User: What surface does this antibody Fv cover on its target, the Essential protein Yae1 N-terminal domain-containing protein from Dialister sp.?

Target sequence: MELQKYKTEGMQEGIEIGMKQGMEKGMEKGMEKGMEKGMEKKGRTVIMNLLKLNMPIDNIAAATESPIPYVKEIAREAGYSV

Starting Fv: VH: EVQLVESGGGLIQPGGSLRLSCAASGFTSSVYYMSWVRQAPGKGLEWVSVILVFGKTYYADSVKGRFTISRDNSKNTLYLQMSSLRAEDTAVYYCARDDLDGFDYWGQGTMVTVSS VL: DIQMTQSPFTLSASVGDRVTITCRASQSIGNNLNWYQQKPGKAPKLLIYAASNLQSGVPSRFSGSESGTDFTLTISSLQPEDFATYYCQQDGSWPDTFGQGTKVEIK

Modelled complex:
């Protein structure tokens, strides 16, 4: 009977789709945290390097597309006068 | 000299609300990820929520829709607004600083007891 | 969610013993594994970050290592002040997750 075969094949396909979607969702969550942490660490590194070059705070904020208050706080935490 | 001090815990009935505070000193909390982590009596640690530098937030599934993390940068203070509280929310609540390499500073915690 | 399975649950040891605690992640987490010490009535204290890096101010008898999804905290010579519960934590994916803890008891 072909109907039973189609039901079984549809069920099998649904299981395979569900497993693939579950893997992709898990990868997205891990990538999301990794991307957020990576962007933050890189952003701080660039700001710190520009501070070491004695770039003014306002210029650093513009160059890194960061809010001036954020750059000021990073500078203070690193021991720079702001 | 880094310090985190939680407050606002207490005894509350199920369905109630509380707001926890975490006063930070010795550092600028707005340039760190800040998290809430809880520990039920005699149990292990459970991550609850984080607020990122620019205000993006994430939550454990067990508290989504009921808890809201926030921060007042002018007061250097982290908050956790808890609502629709359940018995399973009973725990010591810690705030923790995340320097992207683990939770390097913790408060001493504030106890929340949810009981009839 | 990534589950962290910690073993043993309880460990009894004498001062001077080499102690190892293991933690297994349910999937790959790279080196995104931290170790904490917690004494009764106190907040956790960070010992090891990124699987193997010693946190500032932590005694050098503590070390961490990894092999695949298996992570180990080692105390090379147990001291009386090392009586505590130890937790591993993965911080590679939200939600962050902790192992269930290992209580180290001094004989």

Model: It covers a charged helical stretch from Glu32 to Arg44, plus a patch formed by loop residue Pro67 and helical Tyr70, Glu73 and Glu77. All structures and outcomes here are model predictions, so experiments might show something different. Numbering is sequential along each chain; antibody residues carry VH or VL, and unlabelled residues are the target's.

User: VH Tyr58 in CDR-H2 hydrogen-bonds to Glu32 and rests against it. Does Y58K bring about stronger binding than the baseline, our starting design?

Model: No, predicted binding roughly matches it. The lysine finds no steady partner and the pose shifts, losing VH contacts with Glu36 and Glu40. New VL hydrogen bonds to Glu32, Lys33 and Lys37 may compensate.

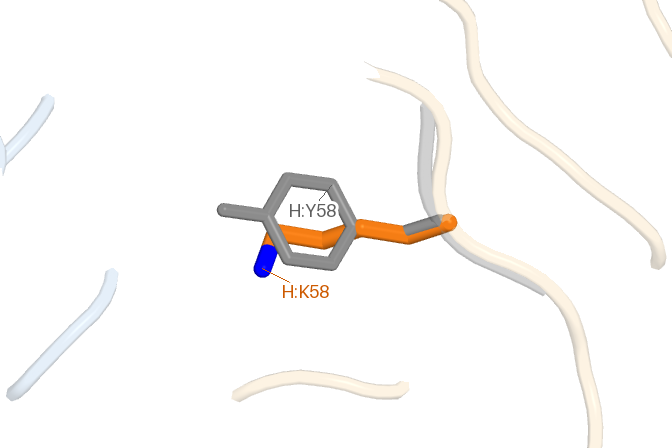
VH Y58K, with the old binder laid onto the new pose, the old side chain gray, the new one orange, and no target residue (blue in these close-ups) near enough to draw. These views use one predicted model apiece and draw its polar contacts as dashes; the text follows the consensus of the predictions, so the two can differ.

User: VL Trp94 in CDR-L3 lies against Lys33 and Glu36. Is W94Q a gain-of-affinity swap?

Model: No, it sharply reduces predicted affinity, and the candidate has no reliable pose. Glutamine probably cannot replace the broad ring that covers those side chains' carbon stems.

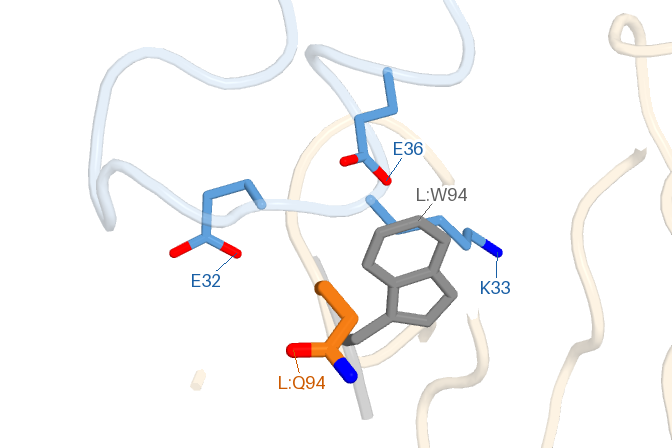
VL W94Q with the target's Glu32, Lys33 and Glu36.

User: VH Asp101 in CDR-H3 forms a salt bridge with Lys41. Should D101S be avoided?

Model: Not necessarily; it is predicted to be neutral. Serine only grazes Lys41, while VH Thr28 gains contact with Glu77. The bridge seems to add little, perhaps because water competes for both charges.

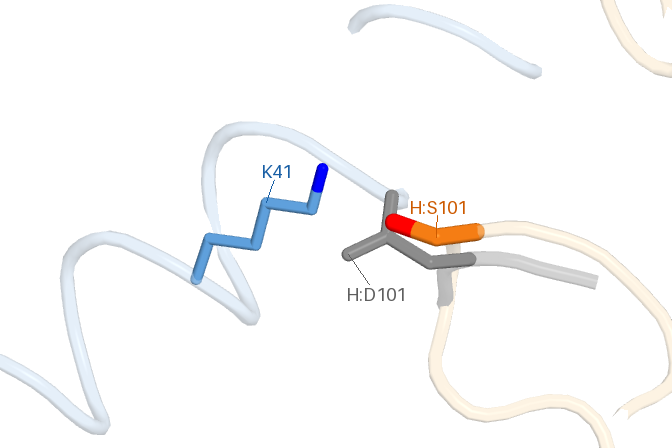
VH D101S with the target's Lys41.

User: VL Asp91 in CDR-L3 forms a salt bridge with Lys37, and its backbone hydrogen-bonds to Lys33 and Lys37. What verdict would you give D91Q?

Model: Unfavourable; computed binding falls steeply, and no pose can be trusted. The longer, uncharged glutamine cannot form the salt bridge and may also disturb the backbone bonds.

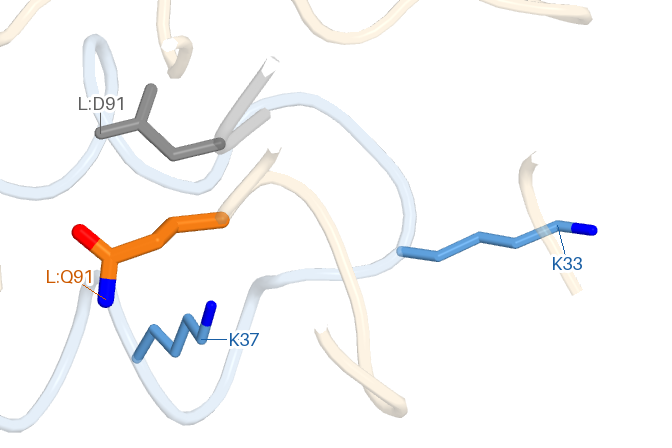
VL D91Q with the target's Lys33 and Lys37.

User: VH Thr28 in CDR-H1 sits against Glu73, hydrogen-bonds to Glu73 and Glu77, and adds a backbone bond to Glu77. Should T28Y go into the affinity-maturation round?

Model: It is optional; predicted binding seems unaffected. Tyrosine keeps the backbone bond and leans on Arg76 and Glu77, while VH Ser30 takes over bonding to Glu73. The gains and losses apparently cancel.

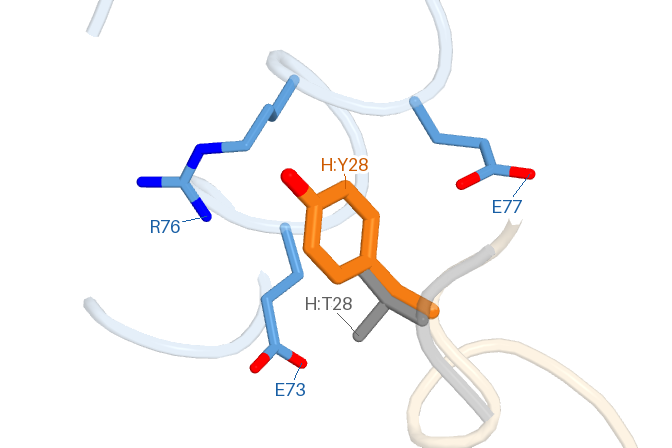
VH T28Y with the target's Glu73, Arg76 and Glu77.

User: Does VL W94Y, replacing the tryptophan over Lys33 and Glu36, strengthen binding?

Model: No, modelled binding weakens, though less than with glutamine, and the pose is uncertain. A smaller aromatic ring may supply only part of tryptophan's coverage.

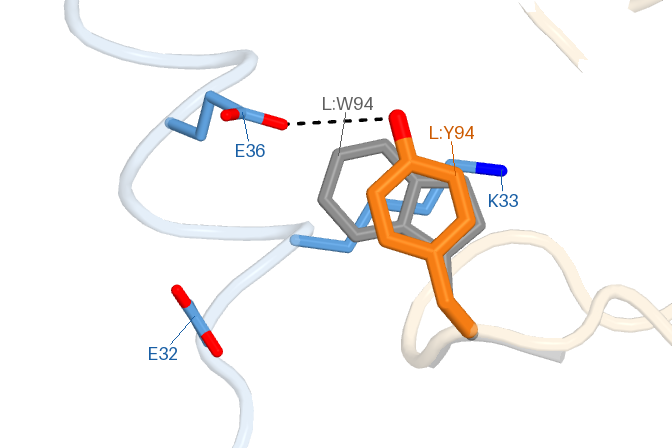
VL W94Y with the target's Glu32, Lys33 and Glu36.

User: Is VH T28F, replacing the threonine bonded to Glu73 and Glu77, a gain in affinity?

Model: No, predicted affinity is about unchanged. Like tyrosine, phenylalanine contacts Arg76 and Glu77 and keeps the backbone bond, so the ring's hydroxyl seems unimportant.

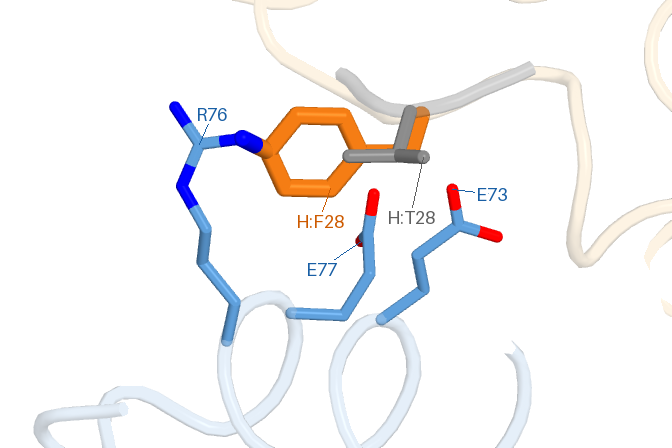
VH T28F with the target's Glu73, Arg76 and Glu77.

User: VH Leu100 in CDR-H3 nestles against Lys37, Glu40 and Lys41. Should L100Y be avoided?

Model: Not necessarily; it is computed to be neutral. Tyrosine keeps those contacts and hydrogen-bonds to Arg44 and, through its backbone, Lys37. However, VH Tyr33 shifts its bond from Glu36 to Glu40, VH Val53 leaves Glu40, and VH Tyr58 loses its bond to Glu32, plausibly offsetting the gain.

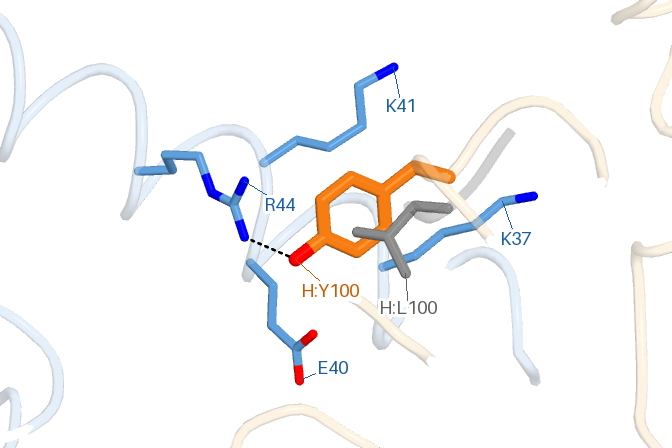
VH L100Y with the target's Lys37, Glu40, Lys41 and Arg44.

User: What verdict would you give VH D101E, which lengthens the acid paired with Lys41?

Model: Neutral; predicted binding is flat. Glutamate keeps the charge yet hardly reaches Lys41. As with serine, this suggests the bridge is dispensable.

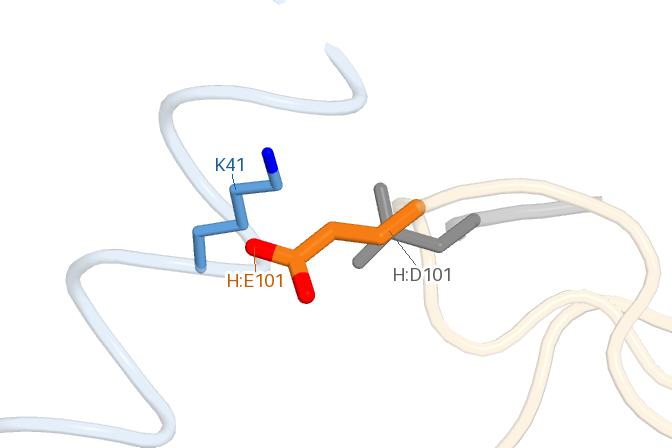
VH D101E with the target's Lys41.

User: VL Asp96 in CDR-L3 forms a salt bridge with Lys33. Should D96L go into the maturation round?

Model: No; it is predicted to undermine binding severely, leaving no dependable pose. Leucine probably leaves the charge of Lys33 without a partner inside the interface.

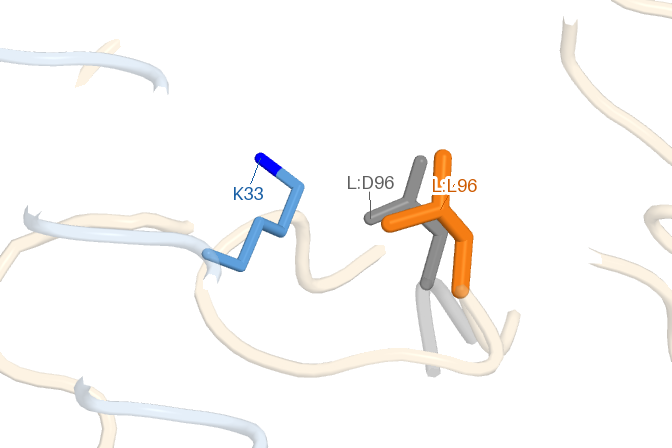
VL D96L with the target's Lys33.

User: Does VH T28S, trimming a methyl from the threonine at Glu73 and Glu77, give stronger binding than the baseline?

Model: Yes, stronger binding is predicted, and this candidate becomes the baseline. Serine keeps the hydrogen bond to Glu73 and the backbone bond to Glu77, but loses threonine's other contacts. Elsewhere, VH Tyr33 meets Glu40, VL Trp94 meets Glu32, and VL Ser93 bonds to the backbone of Gly30. The smaller residue may let the whole Fv settle more closely.

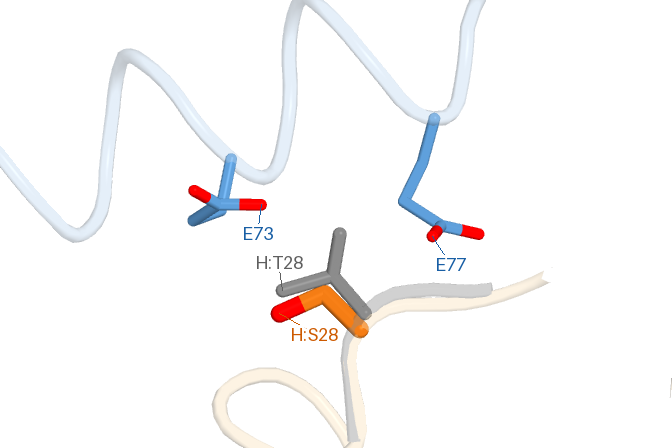
VH T28S with the target's Glu73 and Glu77.

User: VH Leu52 in CDR-H2 rests on Glu36. Is L52I a gain-of-affinity swap?

Model: No, it reduces predicted affinity. Isoleucine still touches Glu36, and VH Tyr33 gains a bond to the backbone of Lys37, so the contacts do not explain the loss. Branching nearer the backbone might suit this loop poorly.

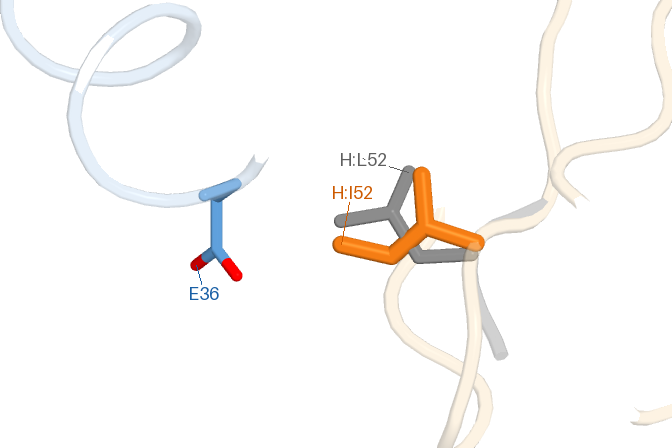
VH L52I with the target's Glu36, the old binder laid onto the new pose.

User: Should VH L100F, replacing the leucine against Lys37, Glu40 and Lys41, be avoided?

Model: Not necessarily; the prediction is neutral. The ring keeps those contacts and reaches Arg44, but neighbours rearrange: VH Tyr33 moves from Glu40 to Lys37, VH Leu52 leaves Glu36, and VH Tyr58 switches its bond from Glu32 to Glu36. Again, extra bulk seems only to trade contacts.

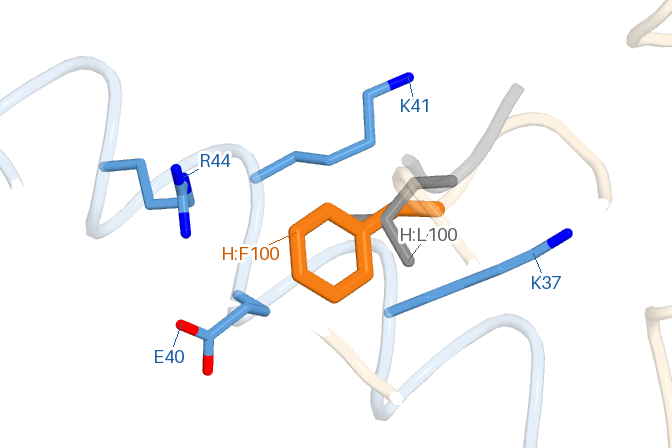
VH L100F with the target's Lys37, Glu40, Lys41 and Arg44.

User: VH Phe54 in CDR-H2 sits against Pro67 and Tyr70. What verdict would you give F54I?

Model: Unfavourable; modelled binding goes down. Isoleucine loses both partners and merely brushes Glu36. Proline and tyrosine rings pair well with a flat aromatic face, which probably explains the preference.

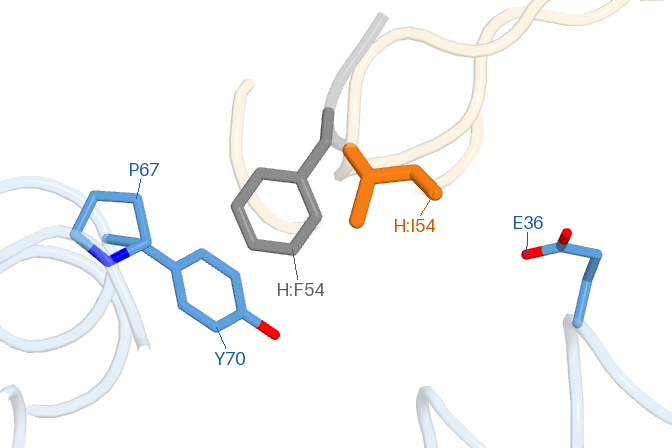
VH F54I with the target's Glu36, Pro67 and Tyr70.

User: With VH Ser28 now in the baseline, should VL D96L, replacing the acid paired with Lys33, go into the round?

Model: No; predicted binding again drops heavily, with no credible pose. The same result in both backgrounds supports the idea that Lys33 needs this partner.

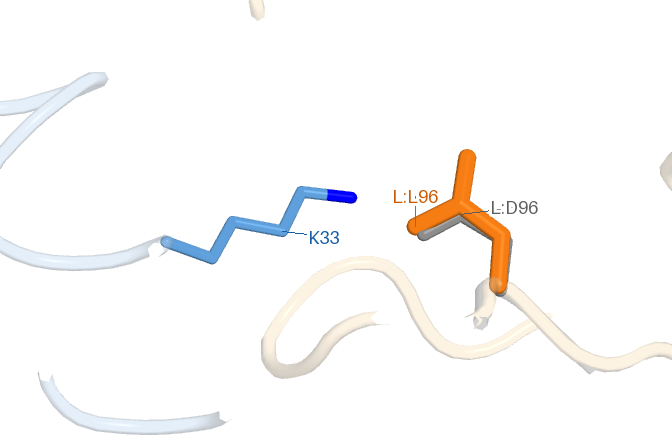
VL D96L with the target's Lys33, the variant laid onto the earlier design's pose.

User: VL Trp94 now touches Glu32, Lys33 and Glu36. Does W94D bring about stronger binding?

Model: No, computed binding is far weaker, and the pose is unresolved. Aspartate could in principle pair with Lys33, but it faces two glutamates and, like glutamine, lacks the ring that appears to matter here.

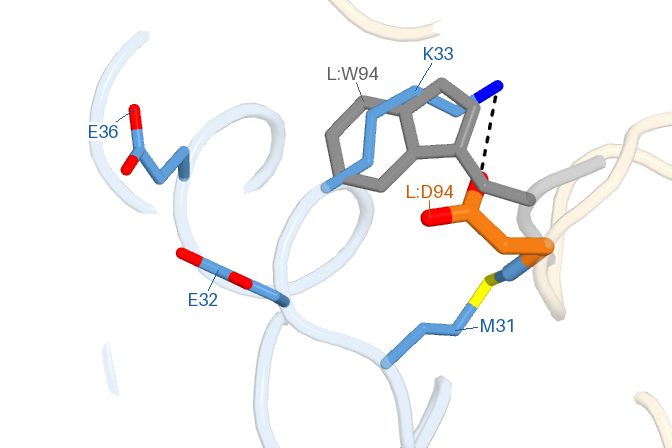
VL W94D with the target's Met31, Glu32, Lys33 and Glu36.

User: VH Tyr33 in CDR-H1 hydrogen-bonds to the backbone of Glu36 and touches Glu40. Is Y33W a gain-of-affinity swap?

Model: Yes, predicted affinity improves, and it joins VH Ser28 in the baseline. Tryptophan gives up the hydrogen bond and the Glu40 contact to lie across Lys33, Glu36 and Lys37. Covering their long carbon stems is probably worth more than the lost bond.

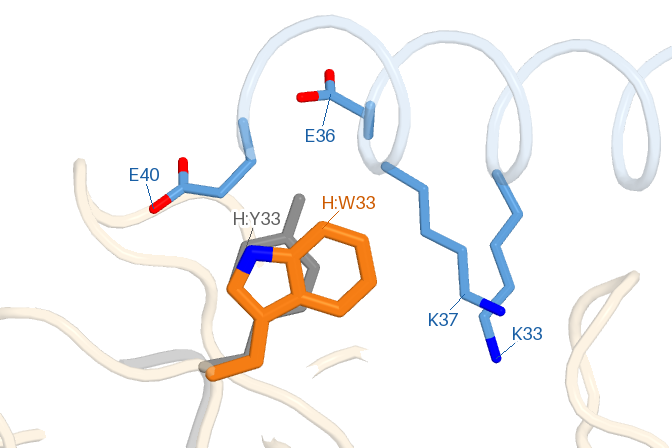
VH Y33W with the target's Lys33, Glu36, Lys37 and Glu40.

User: VH Val31 in CDR-H1 contacts Tyr70, Glu73, Ile74 and Glu77, and its backbone bonds to Arg44. Should V31I be avoided?

Model: No, it boosts predicted binding and is carried forward. Isoleucine keeps all those partners, while VH Tyr32 gains contact with Glu77 and VH Lys56 forms a salt bridge with Glu32. The extra carbon probably fills this partly hydrophobic patch more snugly.

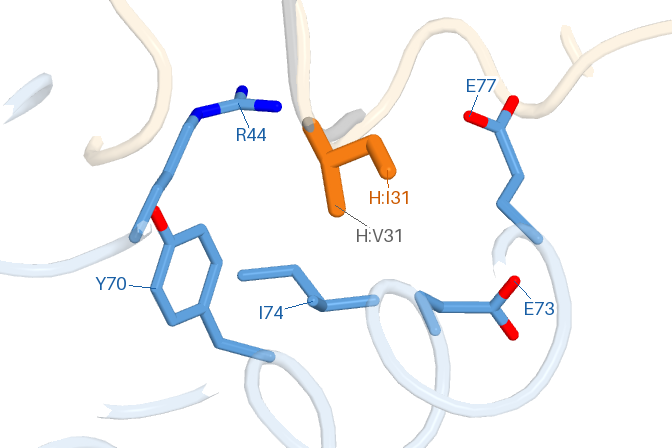
VH V31I with the target's Arg44, Tyr70, Glu73, Ile74 and Glu77.

User: Which candidate is best overall?

Model: The one carrying VH T28S/V31I/Y33W, all in CDR-H1. It is predicted to bind far better than the start, although its modelled interface is only moderately confident.

Final Fv: VH: EVQLVESGGGLIQPGGSLRLSCAASGFSSSIYWMSWVRQAPGKGLEWVSVILVFGKTYYADSVKGRFTISRDNSKNTLYLQMSSLRAEDTAVYYCARDDLDGFDYWGQGTMVTVSS VL: DIQMTQSPFTLSASVGDRVTITCRASQSIGNNLNWYQQKPGKAPKLLIYAASNLQSGVPSRFSGSESGTDFTLTISSLQPEDFATYYCQQDGSWPDTFGQGTKVEIK

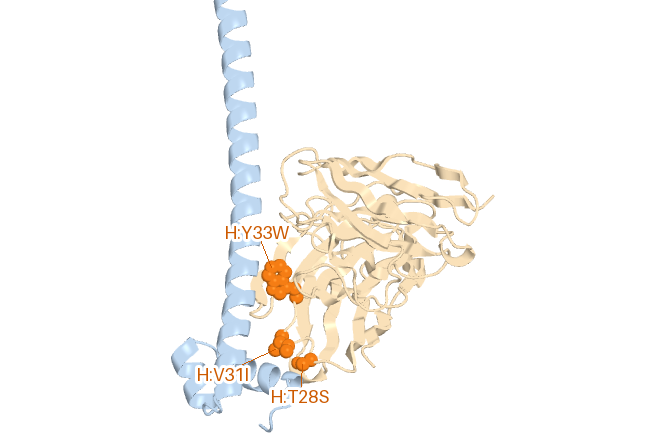
The whole final complex, with the target pale blue, the binder pale orange, and side chains that differ from the start as orange spheres.

User: What does this target want from a binder?

Model: The predictions favor broad rings and well-placed acids along the charged helix: tryptophans at VH 33 and VL 94 over Lys33 and Glu36, with VL Asp91 paired to Lys37 and VL Asp96 to Lys33. They also favor leucine over isoleucine at VH 52. On the other patch, they prefer aromatic VH Phe54 against Pro67 and Tyr70, hydrophobic VH Ile31 beside Tyr70 and Ile74, and small VH Ser28 near Glu73.

VH 58, 100 and 101 tolerate the swaps tried, and rings at VH 28 or 100 bring no predicted gain. The changes to avoid, by these predictions, are removing either CDR-L3 acid, shrinking VL Trp94, or giving up the ring at VH 54.